# Designing a minibinder for a Clostridium DUF3783 protein

How can a small protein grip a site that is both greasy and highly charged? On this DUF3783 domain-containing protein from Clostridium, a hydrophobic strand offers backbone hydrogen bonds, while the flanking helices bristle with acidic and basic side chains. A binder must cover the nonpolar surface without stranding those charges.

Target: MTLNNDKLILIYGFNQEEIVNIGELVLSNKLVKFKVIDRHMGKMKIESIIQGLILPVAHGIVSNEKVVLFNNLDDEELEKTIKVFRNSVDRKTIFAVVTPTSIKWTFDDLLEHLVEERKWAERRKK

Starting binder: QDEEELLARILDGAFAFYIPYDDDDDDDDDIKRFIELYRLYIALREAGGDEEEREEYLEKFIELAREAQ

The two are predicted to dock like this:
Amino acid sequence: MTLNNDKLILIYGFNQEEIVNIGELVLSNKLVKFKVIDRHMGKMKIESIIQGLILPVAHGIVSNEKVVLFNNLDDEELEKTIKVFRNSVDRKTIFAVVTPTSIKWTFDDLLEHLVEERKWAERRKK
Amino acid sequence: QDEEELLARILDGAFAFYIPYDDDDDDDDDIKRFIELYRLYIALREAGGDEEEREEYLEKFIELAREAQ
């Protein structure tokens, strides 16, 4: 296993109180560990964030979106974690899995794609 | 139209894999369908350039994605 393929939950856009609550959810439900994507990490690739690299890059685009990313979780872990988070976080939160393609994108690029995909999904519901 | 745009993103590898939420699904079947779509997408990527195998997985992915709507 490479260092950039660890099982990990990535969260972005939550305030401190929300982050504390997420930490309690992760511990009490024995979920996979999480890491916070800082507002300054938008120009970092997802794989670099997962590895814990700290790069002196320009600030990314600041967004009001809340995002939860799942990396390398198996099916049982995914199902459980999605259920727990859906019941506990803001309903507008974007949930997504990291793929072999998107792991190489910057967070800003990934977020742009996610927002567009949400628009497609919401149009189809109506 | 929207299906054509989604297909183009899948073929280009530009699909970010957003997890749609369906308020009306009482038994969490939307999560299970999403996981199946995820596994099909990964299989498509791992097909390694075999055009027949890639087309087979792509066809299954599109059909399942339509059902999830």
């Amino acid at each position: 296993m490479t260092l950039n393929n660890d099982k990990l939950i990535l969260i972005y856009g939550f305030n401190q109180e929300e982050i504390v609550n997420i930490g309690e959810l992760v511990l009490s439900n024995k979920l996979v560990k999480f890491k916070v994507i800082d507002r300054h990490m938008g120009k970092m690739k997802i794989e670099s964030i997962i590895q814990g690299l700290i790069l002196p890059v320009a600030h990314g685009i600041v967004s009001n979106e809340k995002v939860v990313l799942f990396n390398n979780l198996d099916d049982e872990e995914l199902e459980k974690t999605i259920k727990v988070f859906r019941n506990s976080v803001d309903r507008k939160t974007i949930f997504a899995v990291v793929t072999p393609t998107s792991i190489k994108w910057t967070f800003d690029d990934l977020l742009e794609h996610l927002v567009e995909e949400r628009k497609w999904a919401e149009r189809r519901k109506k | 139209q929207d299906e054509e745009e989604l297909l183009a993103r899948i073929l280009d590898g530009a699909f970010a894999f957003y997890i749609p939420y369906d308020d009306d699904d009482d038994d969490d079947d939307d999560i299970k369908r999403f996981i199946e779509l995820y596994r099909l997408y990964i299989a498509l990527r791992e097909a390694g350039g075999d055009e027949e195998e890639r087309e087979e997985y792509l066809e299954k992915f599109i059909e399942l994605a339509r059902e999830a709507q």

The 69-residue binder lays a loop along the target's strand, with helices on either side. All structures and outcomes are computed, with changes in binding judged by how a prediction model rates each interface. Each trial is compared with the working design, the best so far. Mutated residues always belong to the binder.

## R9K/F15W/I35A

Binder R9 grazes target H113 and E116, F15 rests against target E117, and I35 packs against target D75, L78 and E79. What follows from changing all three?

The result is a predicted loss, with no reliable pose to inspect. Alanine may leave a hollow and tryptophan may crowd the loop, but neither is tested alone.

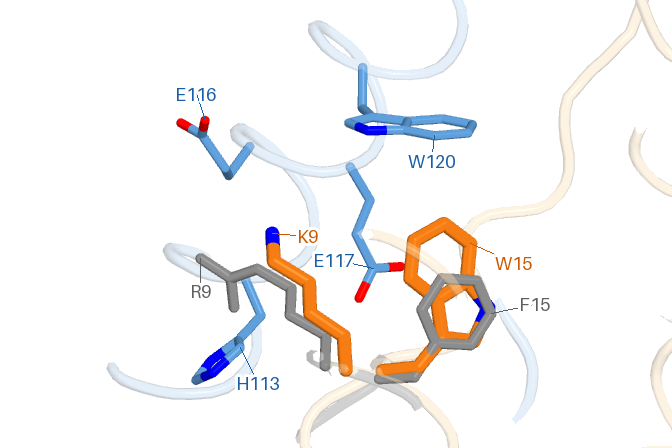
F15W and R9K near target H113, E116, E117 and W120, with old side chains gray, new ones orange and target residues blue. Dashes in these pictures mark polar contacts in a single prediction; the description keeps to bonds found in a majority of the models.

## D28P/F34L/R39L

In the binder's second helix, D28 and R39 form salt bridges with target K83 and D75, and F34 touches target V97. Can nonpolar replacements serve?

They are predicted to weaken binding, and the model cannot place the binder confidently. Removing both charges could contribute, as could proline's strain on the helix.

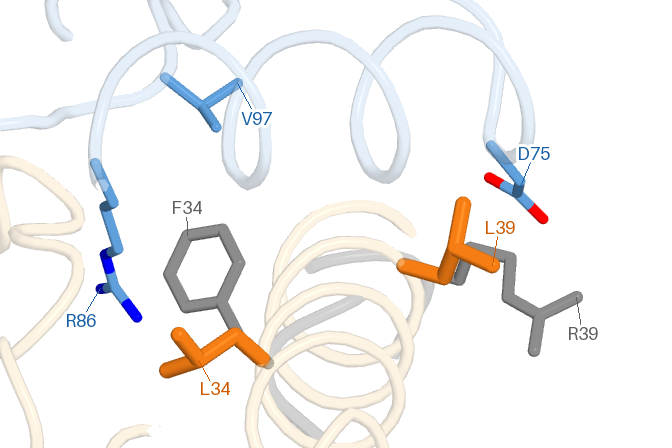
R39L and F34L with target D75, R86 and V97.

## R9A/F34Y/R45K

Binder R9 skims target H113 and E116, F34 meets target V97, and R45 hydrogen-bonds to target T101. How does this combination fare?

It is predicted to be tolerated, without displacing the working design. K45 keeps the hydrogen bond, plausibly because lysine is also a long donor. A9 and Y34 make no lasting contact, and binder F17 loses its backbone bond to V97.

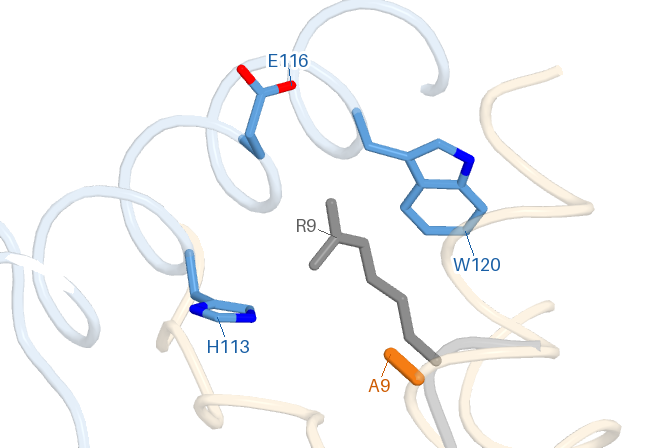
R9A with target H113, E116 and W120.

## E3K/R9K/D28K

Binder E3 brushes target R124, R9 lies near target H113 and E116, and D28 pairs with target K83. What if each becomes lysine?

Predicted binding is about the same. K3 and K9 lack steady contacts, while K28 still packs against K83 without the salt bridge. That ion pair therefore seems dispensable.

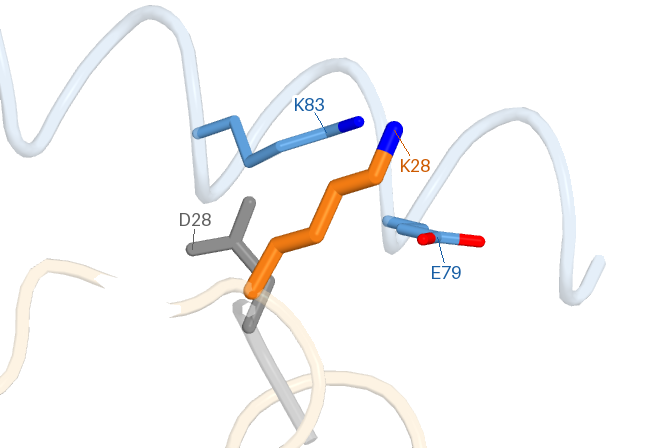
D28K with target E79 and K83.

## Q69N

The binder's terminal Q69 leans on target R124. Does a shorter amide matter?

The score is essentially unchanged. N69 loses the contact, suggesting that it contributes little here.

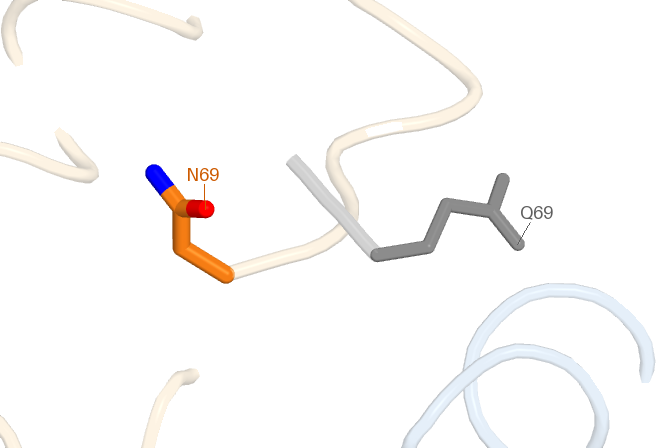
Q69N, with the old binder laid onto the new pose and no target residue near enough to draw.

## F34Y

Binder F34 packs against target V97. What does adding a hydroxyl do on its own?

The mutation is predicted to be neutral. Yet Y34 has no stable contact, and binder F17 loses its hold on target V97 and T99. The hydroxyl may disturb this nonpolar patch, though the contacts do not explain the unchanged score.

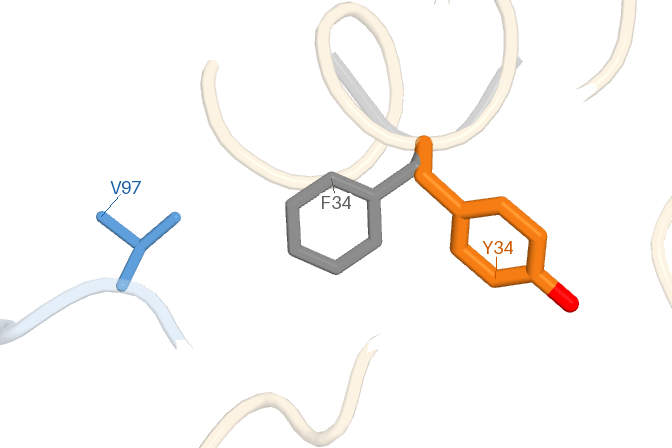
F34Y with target V97.

## Y18D/D23Q

Binder Y18 nestles among target I94, E117, R118 and A121, its backbone bonded to E117, while D23 pairs with target R91. What happens when both are replaced?

The variant scores about level, so the starting binder remains the working design. Neither new residue keeps a steady contact. Instead, binder F15 bonds to the backbone of target V97 and F17 to that of F95. The loop appears to slide by two residues, which may compensate for the missing ring.

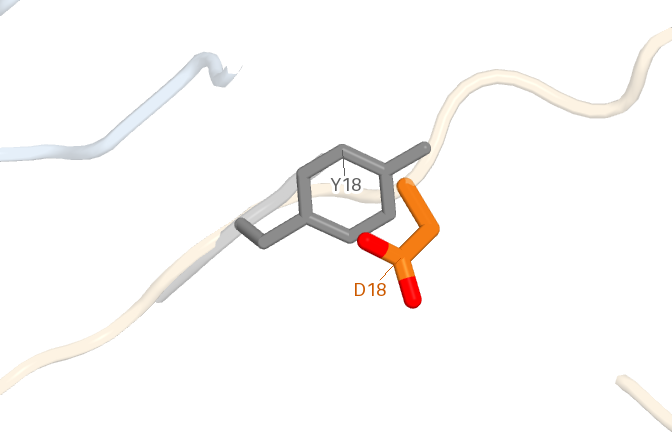
Y18D, with the old binder laid onto the new pose and no target residue within drawing range.

## R9L

Binder R9, in the first helix, only just reaches target H113 and E116. How does leucine compare?

There is no appreciable predicted change. L9 finds no regular partner, and binder L6 leaves target W120. Position 9 apparently contributes little in this pose.

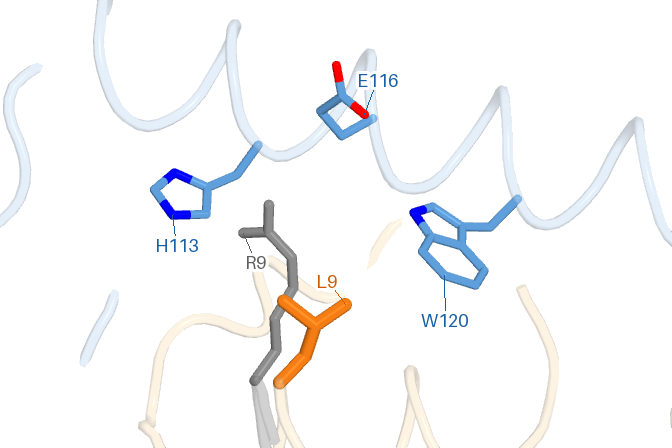
R9L with target H113, E116 and W120.

## E5A/F15L/Y38F/A65Y

Binder E5 packs against target W120, F15 against E117, and Y38 against L78 and V97; A65 has no consistent contact. What do these four mutations do together?

They give a predicted gain and become the working design. A5 and L15 keep their partners, F38 retains V97, and Y65 grazes target R124. Binder R9 now packs against target H113 and forms a salt bridge with E117, although Y41 leaves target T99. Better seating of the first helix may explain the gain, but no single mutation can be credited.

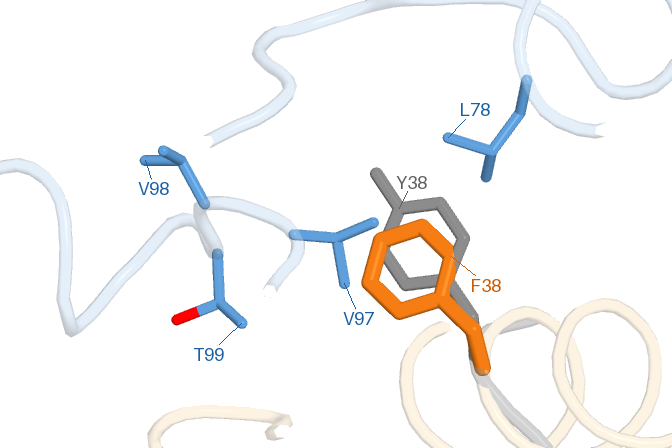
Y38F with target L78, V97, V98 and T99.

## F17M/D23S/K32R/Q69N

Binder F17 packs against target V97 and T99, with backbone bonds to V97 and E117. D23 pairs with target R91, K32 touches E79, and Q69 touches R124. How does this set compare?

Predicted binding holds steady, and the set is not kept. M17 preserves the packing but loses the V97 bond. R32 forms a salt bridge with E79, while S23 gives up the one with R91 and N69 makes only glancing contact. These changes may cancel.

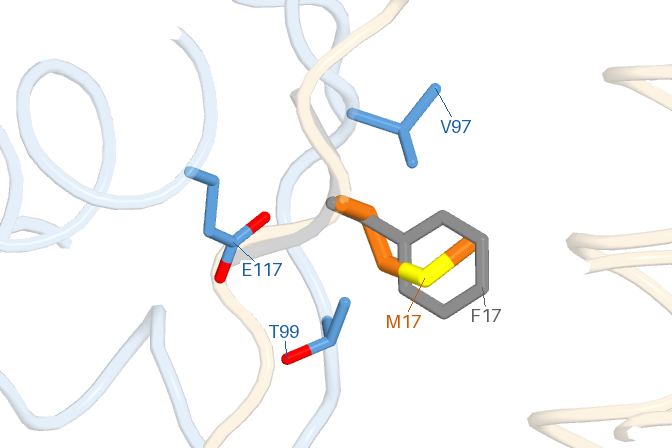
F17M with target V97, T99 and E117.

## R9Y/D28E/I31V

Binder R9 now packs against target H113 and W120 and pairs with E116 and E117. D28 touches target K83, and I31 sits among E79, I82, K83 and R86. What comes of replacing them?

The trio is predicted to be tolerated, leaving the working design in place. Y9 keeps the packing without the salt bridges, E28 makes a hydrogen bond to K83 involving backbone, and the shorter V31 loses R86. Packing may suffice at position 9.

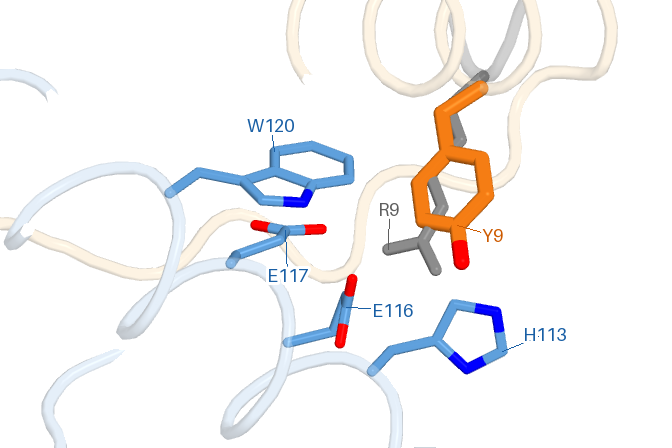
R9Y with target H113, E116, E117 and W120.

## A14K/F17M/Q69N

Binder A14 rests on target W105, F17 lies along V97 and T99 with backbone bonds to V97 and E117, and Q69 meets R124. What is the combined effect?

This variant is predicted to bind more tightly and is carried forward. K14 packs against W105, M17 keeps both the packing and the backbone bonds, and N69 skims R124. Binder Y21 gains a hydrogen bond to target K125, though D28 approaches the like-charged target E79. Lysine's long chain may suit the indole ring, but A14K is not isolated.

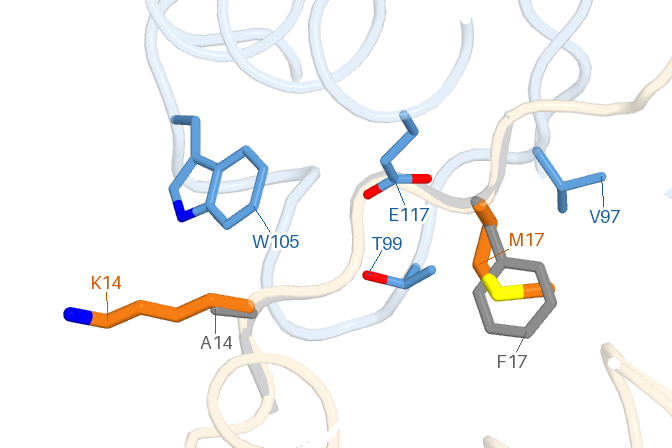
F17M and A14K with target V97, T99, W105 and E117.

## A16P/K32Q/N69Q

Binder A16 tucks against target H113 and L114, its backbone bonded to E117. K32 forms a salt bridge with target E79, and N69 lightly touches A121, R124 and K125. How do the replacements fare?

They are predicted to be damaging. P16 still packs but loses the E117 bond, as expected of a residue with no backbone NH. Q32 keeps only a hydrogen bond to E79, and Q69 packs against A121 and R124. Binder L6 and K14 also leave target W120 and W105. Proline is a plausible cause, though not tested alone.

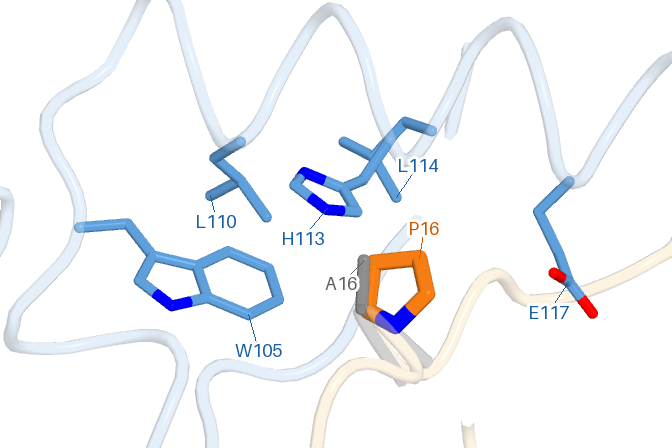
A16P with target W105, L110, H113, L114 and E117.

## A16V/D22E

Binder A16 sits against target H113 and L114 and bonds to E117, while D22 barely reaches target K125. What does enlarging both do?

The variant is inferior by the score and is dropped. V16 adds packing against target W105 but loses the E117 bond, and E22 only brushes target R86. The binder's first helix loses contacts with target E116, W120 and R123. Valine, like proline, may displace the backbone in a tight space.

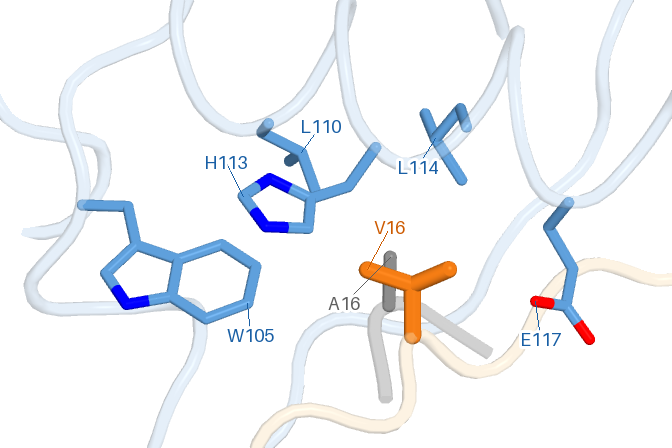
A16V with target W105, L110, H113, L114 and E117.

## A68S

Binder A68, in the third helix, has no steady target contact. Does a hydroxyl change anything?

It is predicted to strengthen binding and joins the working design. S68 merely grazes target R124, but binder Y65 gains a hydrogen bond to that residue involving backbone, while D28 slips off target K83. The benefit may be indirect, through repositioning of the helix end.

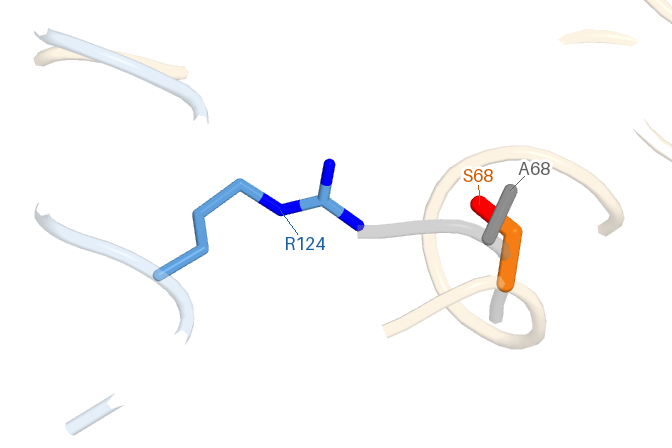
A68S with target R124.

## Y21P/L64I

Binder Y21 packs against target R86 and R91, with a backbone bond to K125; L64 has no regular target partner. What do proline and isoleucine do here?

The pair is predicted to be advantageous and is retained. P21 hardly touches the target, I64 stays clear, and binder D23 loses its salt bridge with target R91. However, binder D22 now pairs with target R86, and Y41 and I42 pack against target T99. Proline may stiffen the loop in a useful shape, although L64I could contribute.

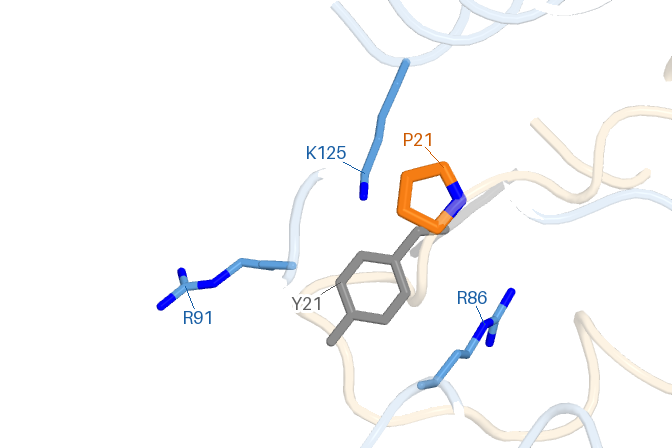
Y21P with target R86, R91 and K125.

## The resulting design

This last variant is the overall best, far superior to the start by the score, with a confidently predicted interface.

Final binder: QDEEALLARILDGKLAMYIPPDDDDDDDDDIKRFIELFRLYIALREAGGDEEEREEYLEKFIEIYRESN

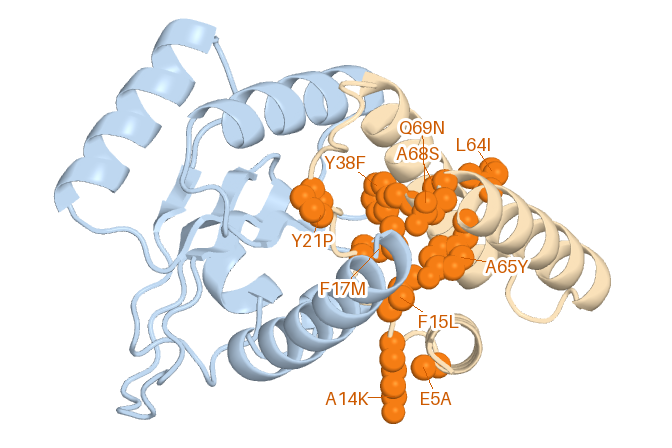
The final complex, with the target pale blue, the binder pale orange and side chains that differ from the start as orange spheres.

## What this target wants

The predictions favor an extended loop at the center. Binder M17 and I19 pair their backbones with target V97 and F95 while covering nonpolar surface, and the backbones of positions 16 to 18 engage target E117. Position 16 appears to need a small residue with a free NH. Y18 packs broadly, though an apparently shifted pose manages without it.

The second helix supplies hydrophobic side chains: I31 and I35 toward target I82 and L78, F34 and F38 toward V97, and Y41 and I42 toward T99. On the other side, binder A5, L6 and R9 cover target W120, K14 lies on W105, and Y65 meets R124.

Complementary charges line the rim, with binder D2 facing target R123, R9 facing E116 and E117, D22 and D30 facing R86, and K32 and R39 facing E79 and D75. Some seem replaceable, as do the contacts of positions 28 and 69.

The predictions argue against proline or valine at position 16. They also counsel caution with tryptophan at 15, alanine at 35, and the D28P/F34L/R39L set, though each of these predicted losses comes from combined mutations.